The target is a winged helix-turn-helix domain-containing protein from Bradyrhizobium.

Target sequence: MLRRPRLLAPSVLSLGNVELHLGSNEAVVADTKILLRRREALILGALLMRRDRVITRAALIEEIYGFDDEIESNTLEAQVSRLRKKLLELGGDVEIRSMRGIGYILRLAPPR

Starting binder: PSLRDILMAITERRIARLERRLDALNRIKEENEEAIAAAPAGSQQHQQLQQRQRRLNGILAALYALNNDLYNDLYEARDMPQ

A model of the two together, with the target as the first chain:
């Protein structure tokens, strides 16, 4: 039995000038190919799948570290900080905004 | 320079300073984790190192909250009219 069209089974997630190639830690930001750290790639993937929608801190921890993993305080925050810096330095046209006390949202930066 | 340019430059400078502080504190935290692992379980030294770890985590939590706020400020400044 055929599944839905192949065009709906993404191997690359993207928003704006940022692409993440699933199955690898490789991303393209403003035409620059980079290798992300494993956790950075997992976070970017989770955010790209829900672009323009908030993901809670708890949900992101569960997806990235698993339900039963013990996570030291601030481990997620450190990874988000590193990812945000890389996107900004490379000229990404997306932004990771923090929703204080809730979680994070990834969205396209407005035109200048 | 425009107001947008001024606000972005100020905010970028604050972020850079904060991230240097975060890097230094994370290094101190990693060293403290190694010391905790090396200290005898149940010892006073082990307990004192664990108390230091909790204090470091509290400081880091506050600084990461500020880091998030500063990046939001930077994005808002970037969105301002030319």
């Amino acid at each position: 039995m055929l599944r839905r069209p192949r065009l709906l089974a993404p191997s690359v997630l993207s928003l704006g000038n940022v692409e993440l190639h699933l199955g690898s830690n490789e991303a393209v930001v403003a035409d620059t190919k980079i290798l992300l750290r494993r956790r950075e790639a997992l976070i970017l993937g989770a955010l790209l799948m829900r672009r323009d929608r908030v993901i809670t801190r708890a949900a992101l921890i569960e997806e990235i570290y698993g339900f039963d993993d013990e996570i030291e305080s601030n481990t997620l925050e450190a990874q988000v900080s590193r990812l945000r810096k890389k996107l900004l330095e490379l000229g990404g046209d997306v932004e990771i905004r923090s929703m204080r006390g809730i979680g994070y949202i990834l969205r396209l930066a407005p035109p200048r | 320079p425009s107001l947008r340019d001024i606000l972005m430059a100020i905010t970028e400078r604050r972020i850079a300073r904060l991230e240097r502080r975060l890097d230094a504190l994370n290094r101190i935290k990693e060293e403290n984790e190694e010391a905790i692992a090396a200290a005898p379980a149940g010892s006073q030294q082990h307990q004192q190192l664990q108390q230091r770890q909790r204090r470091l985590n509290g400081i880091l939590a506050a600084l990461y909250a500020l880091n998030n706020d500063l990046y939001n400020d930077l994005y808002e400044a970037r969105d301002m009219p030319q």

Nothing here is measured, as every structure and every effect on binding comes from computational prediction.

What happens if we swap Y to F at position 75, in the binder's second helix? Predicted binding is weaker. Y75 lies against the target's strand residues E95, I96 and R97. F keeps the ring and drops only the hydroxyl, yet the mutant cannot be placed reliably, so the cause is unclear.

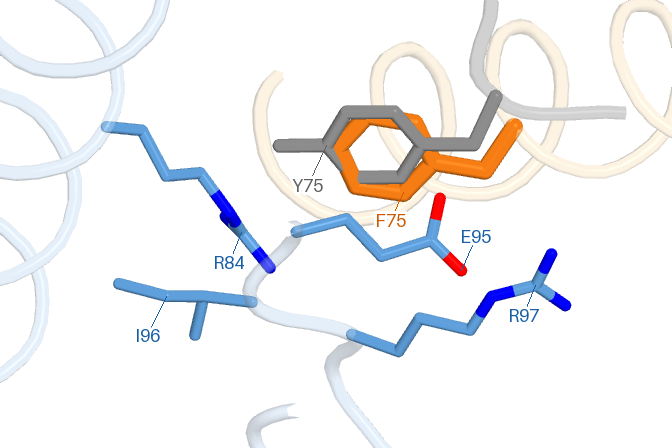
Y to F at position 75 near target E95, I96 and R97, with the old side chain gray, the new one orange and target residues blue. These views use one predicted model apiece and draw its polar contacts as dashes; only those that persist from model to model count as bonds in the text.

How about Y to H at position 75, with E to N at position 19 in the first helix? The pair is predicted to be harmful. The binder's E19 only grazes target S81 and K85, while H offers the strand a smaller, more polar ring. The mutant's position is uncertain, and either swap could be responsible.

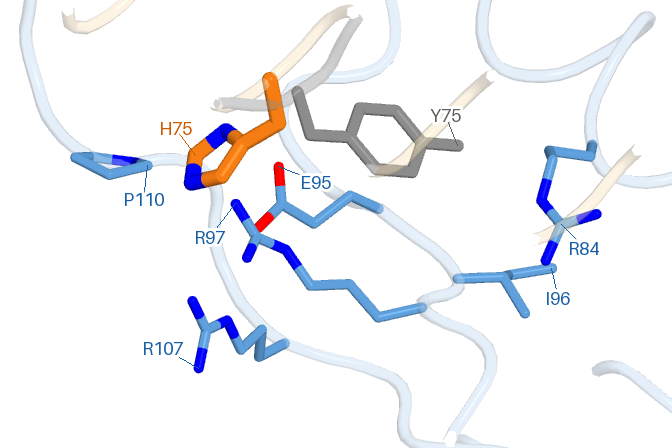
Y to H at position 75, overlaid on the parent's pose, near target E95, I96 and R97.

Suppose we combine E to Y at position 33 with R to K at position 78? Computed binding goes down. The first swap removes a negative charge near target E72; the second keeps a positive charge but shortens the side chain that forms a salt bridge with target E95. No dependable pose emerges to separate their effects.

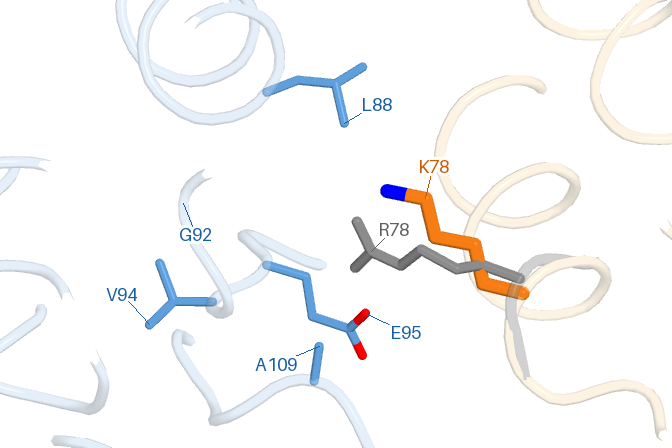
R to K at position 78, overlaid on the parent's pose, near target V94 and E95.

What does Y to Q at position 71 do? It is predicted to destabilize the complex. The binder's Y71 rests against target R84, whose long, flat-tipped side chain suits an aromatic neighbor. Flexible Q probably offers a poorer surface, though its placement is unresolved.

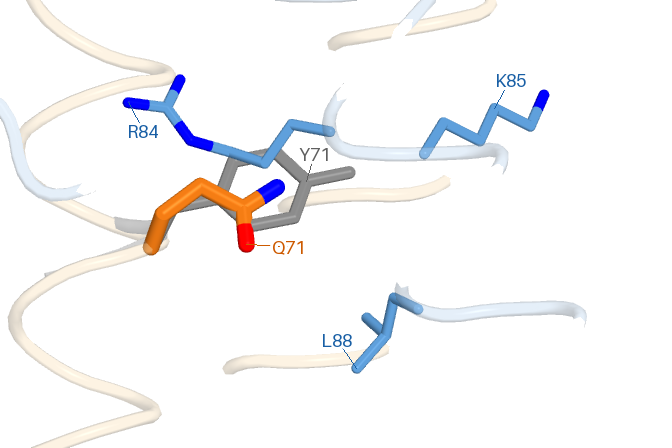
Y to Q at position 71, overlaid on the parent's pose, near target R84 and L88.

And L to Y at position 60? Predicted binding weakens. L60, on the binder's second helix, just brushes target N74. The larger ring may be hard to accommodate, but the prediction is too uncertain to show a clash.

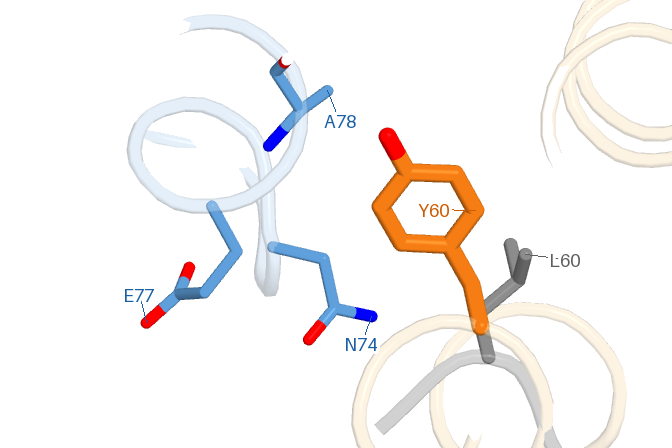
L to Y at position 60, overlaid on the parent's pose, near target N74.

What if we make Y to R at position 75 and R to H at position 78? Computed binding falls. The binder gives up both the ring against target E95, I96 and R97 and the arginine paired with E95. Either loss might matter, and the mutant has no clear pose.

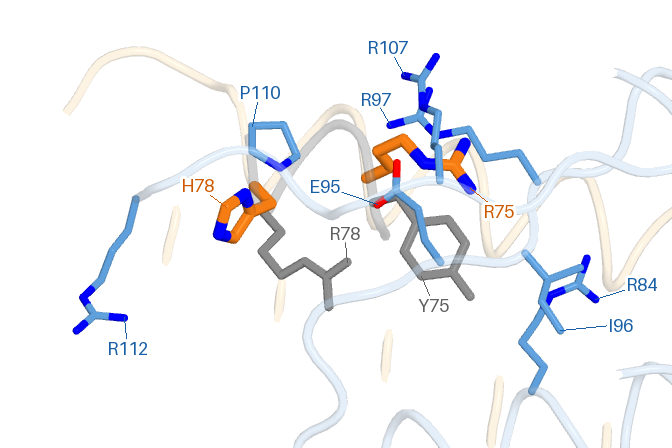
Y to R at position 75 and R to H at position 78, overlaid on the parent's pose, near target E95 and R97.

Where does D to A at position 79 take us? It is predicted to be helpful, and this mutant becomes the parent sequence. D79, late in the binder's second helix, pairs with target R97 and rests on P110, but also sits near the like charge of E95. A79 only skims P110 and R112. Relief from repulsion, along with alanine's preference for helices, may outweigh the lost salt bridge.

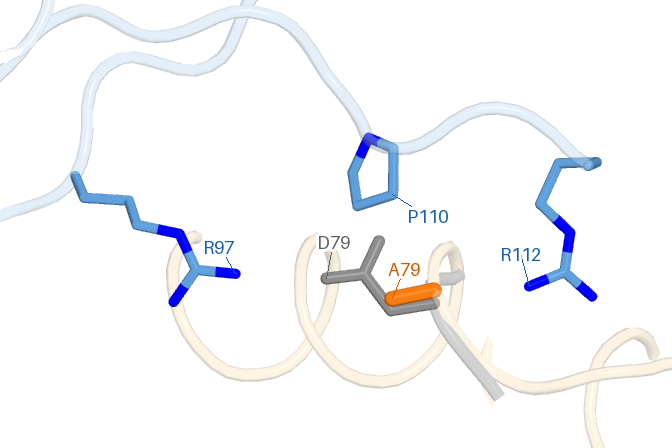
D to A at position 79 near target R97, P110 and R112.

With A79 in place, how does Y to F at position 75 fare? Predicted binding is weaker. Here Y75 packs along target E95, I96 and R97 and hydrogen-bonds to the I96 backbone, whereas F75 keeps only E95. Binder R4 gains a hydrogen bond to the target's P111 backbone and binder N72 meets R97, but these apparently fail to compensate.

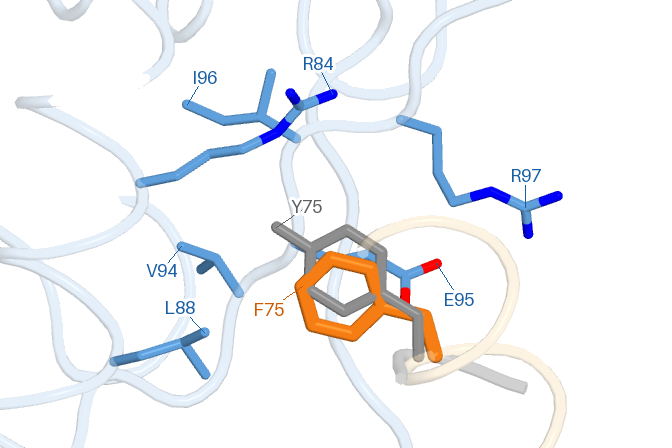
Y to F at position 75 near target E95, I96 and R97.

What should we expect from Y to N at position 71? Computed binding drops sharply, and we lose a trustworthy pose. Like Q, N is an amide with no ring to lay against target R84. The two mutants together suggest that this site needs a broad packing surface.

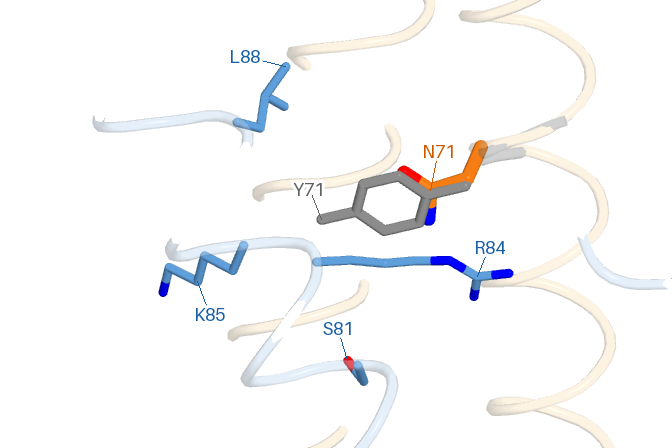
Y to N at position 71, overlaid on the parent's pose, near target R84 and L88.

How about P to W at position 81, in the binder's tail? It is predicted to be very harmful. P81 makes only glancing contact with target R112, and the mutant cannot be positioned with confidence. So slight a contact does not explain so large an effect.

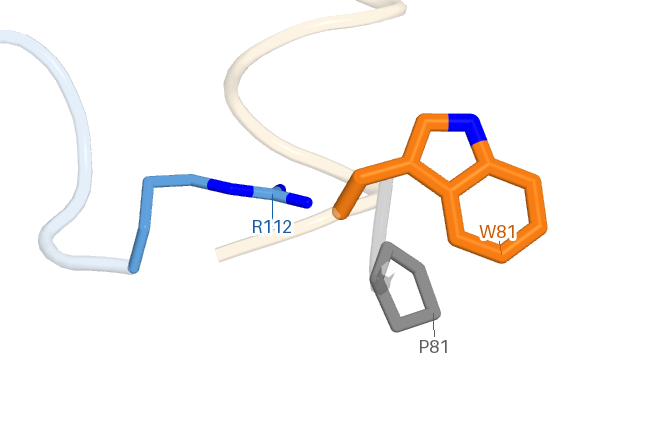
P to W at position 81, overlaid on the parent's pose, near target R112.

What comes of D to W at position 69 with P to E at position 81? The pair is predicted to destabilize the complex greatly. W cannot keep the salt bridge between binder D69 and target R100, a plausible cost. But the tail proline is gone too, and without a reliable pose we cannot apportion the blame.

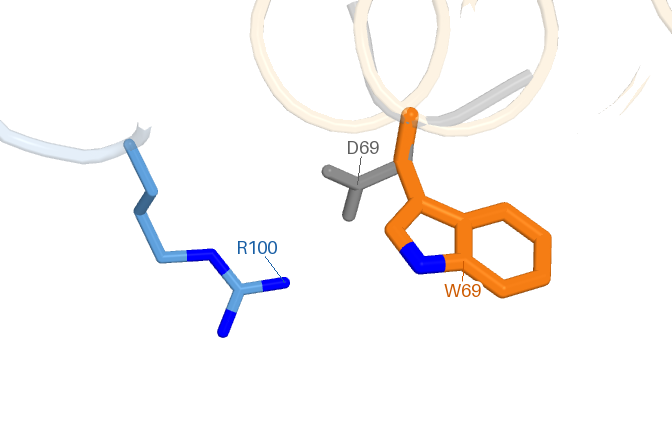
D to W at position 69, overlaid on the parent's pose, near target R100.

Suppose we swap E to R at position 12 and A to D at position 65? Computed binding goes up, and both swaps join the parent sequence. Neither original residue touches the target consistently. Now R12, on the first helix, grazes target L88, and D65, on the second, forms a salt bridge with target R100. Added negative charge should suit that arginine, though neither swap is tested alone.

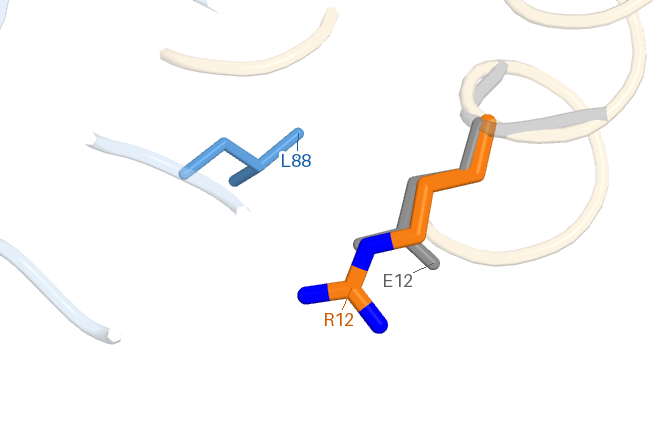
E to R at position 12 near target L88.

What does Y to E at position 64 bring? Predicted binding is much weaker. The binder's Y64 covers target N74, E77 and A78, where a loop leads into a helix. E removes the ring and could put like charges together at E77, although its placement is uncertain.

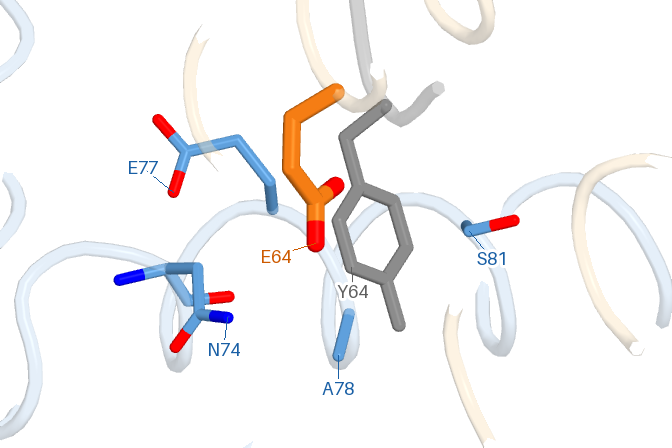
Y to E at position 64 near target N74, E77 and A78.

And the opposite charge, Y to K at position 64? Computed binding plunges, with no convincing pose. K could in principle pair with target E77, so repulsion alone cannot account for both mutants. Losing the ring's packing is the likelier shared cause.

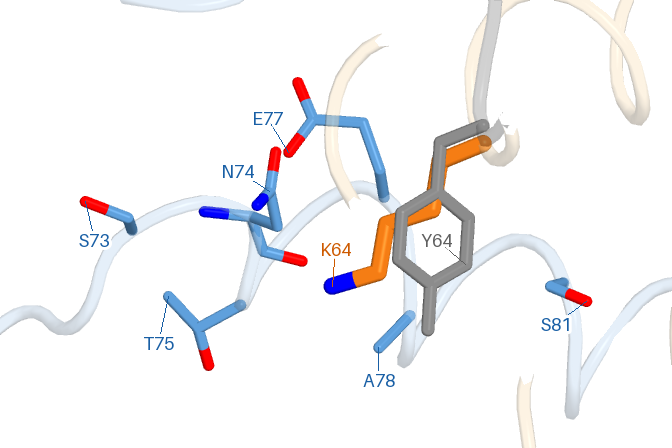
Y to K at position 64, overlaid on the parent's pose, near target N74, E77 and A78.

What about Y to W at position 64, with E to K at position 19? This mutant is predicted to be far less stable in complex, and its pose is unresolved. W stays aromatic but may be too bulky for the target patch around A78, while K19 could bring positive charge near target K85. Either might be at fault.

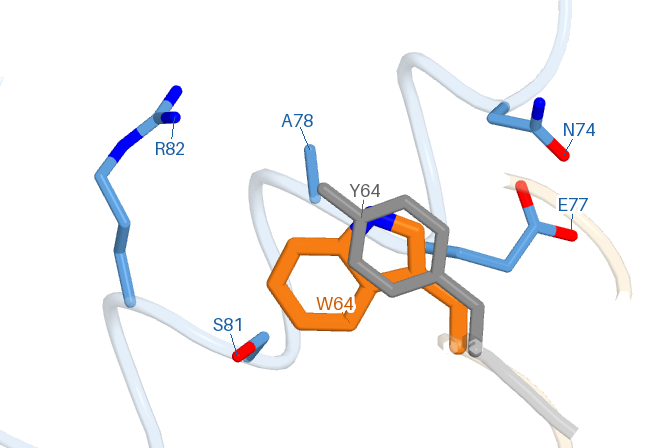
Y to W at position 64, overlaid on the parent's pose, near target N74, E77 and A78.

How does A to N at position 61 play out? It is predicted to be harmless but no help, so the parent sequence stays. A61 scarcely reaches target N74, while N61 hydrogen-bonds to S73 and N74. Binder K29 and L60 also engage N74, but binder N57 leaves S73 and trades its backbone hydrogen bond to N74 for another. These rearrangements at an exposed loop seem to cancel out.

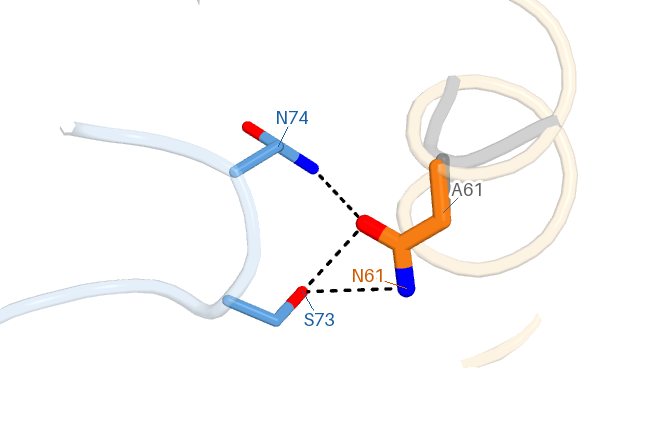
A to N at position 61 near target S73 and N74.

With R12 and D65 present, what does Y to F at position 75 do? Predicted binding is stronger, and the swap is kept. The ring gives up target I96 and R97, including the backbone hydrogen bond, but holds E95 and reaches the nonpolar A109 and P110. Binder E19, Y71 and N72 gain packing against target K85, L88 and R97, respectively. Binder R4 escapes the like charge of target R112, while binder N67 loses its hydrogen bond to S81 and R78 its salt bridge to E95. The same swap is predicted to harm the earlier parents, so F seems to pay only when the surrounding sequence lets it find new packing.

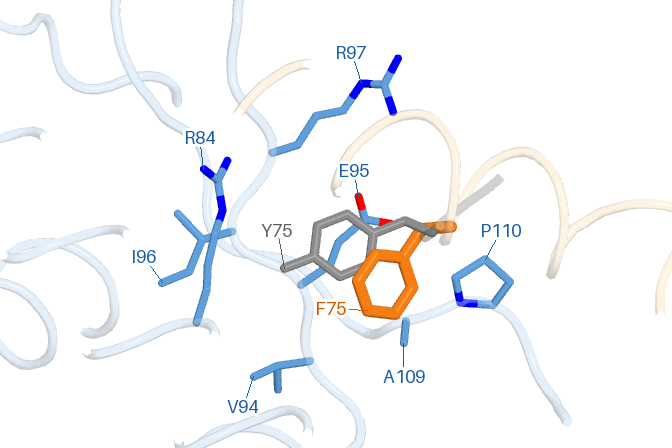
Y to F at position 75 near target E95, A109 and P110.

This mutant is the best overall, carrying R12, D65, F75 and A79. Its modelled interface is confident, and its predicted binding is far stronger than the starting binder's.

Final binder: PSLRDILMAITRRRIARLERRLDALNRIKEENEEAIAAAPAGSQQHQQLQQRQRRLNGILAALYDLNNDLYNDLFEARAMPQ

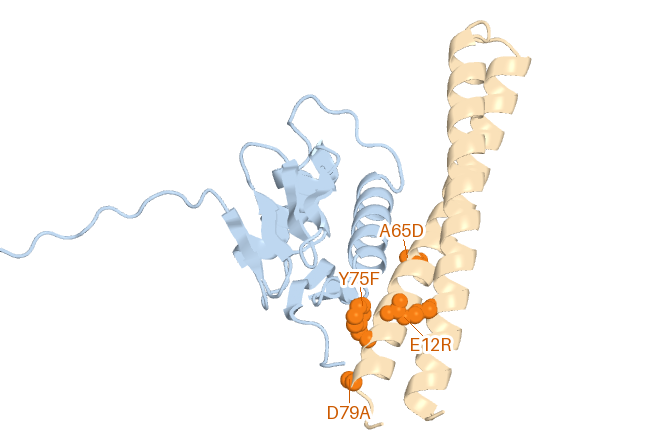
The final complex, with the target pale blue, the binder pale orange and the changed side chains as orange spheres.

So what does this target want? The predictions favor a binder whose second helix carries the interface, with tyrosine at 64 against target N74, E77, A78 and S81, and at 71 against R84 and L88. Between and beside those rings, binder N68 and N72 hydrogen-bond to target R84 and the S98 backbone. Position 75 suits an aromatic ring, with F preferred only in the background containing R12, D65 and A79.

Acidic side chains are favored facing the target's arginines, with D69 at R100 and E76 at R97; D65 may help, though its salt bridge is not evident in the final model. Near target P110, the predictions favor a small, neutral residue at 79 and the retained R78. They argue against charges at 64, amides at 71, tyrosine at 60, tryptophan at 81 and an acid at 79 beside target E95.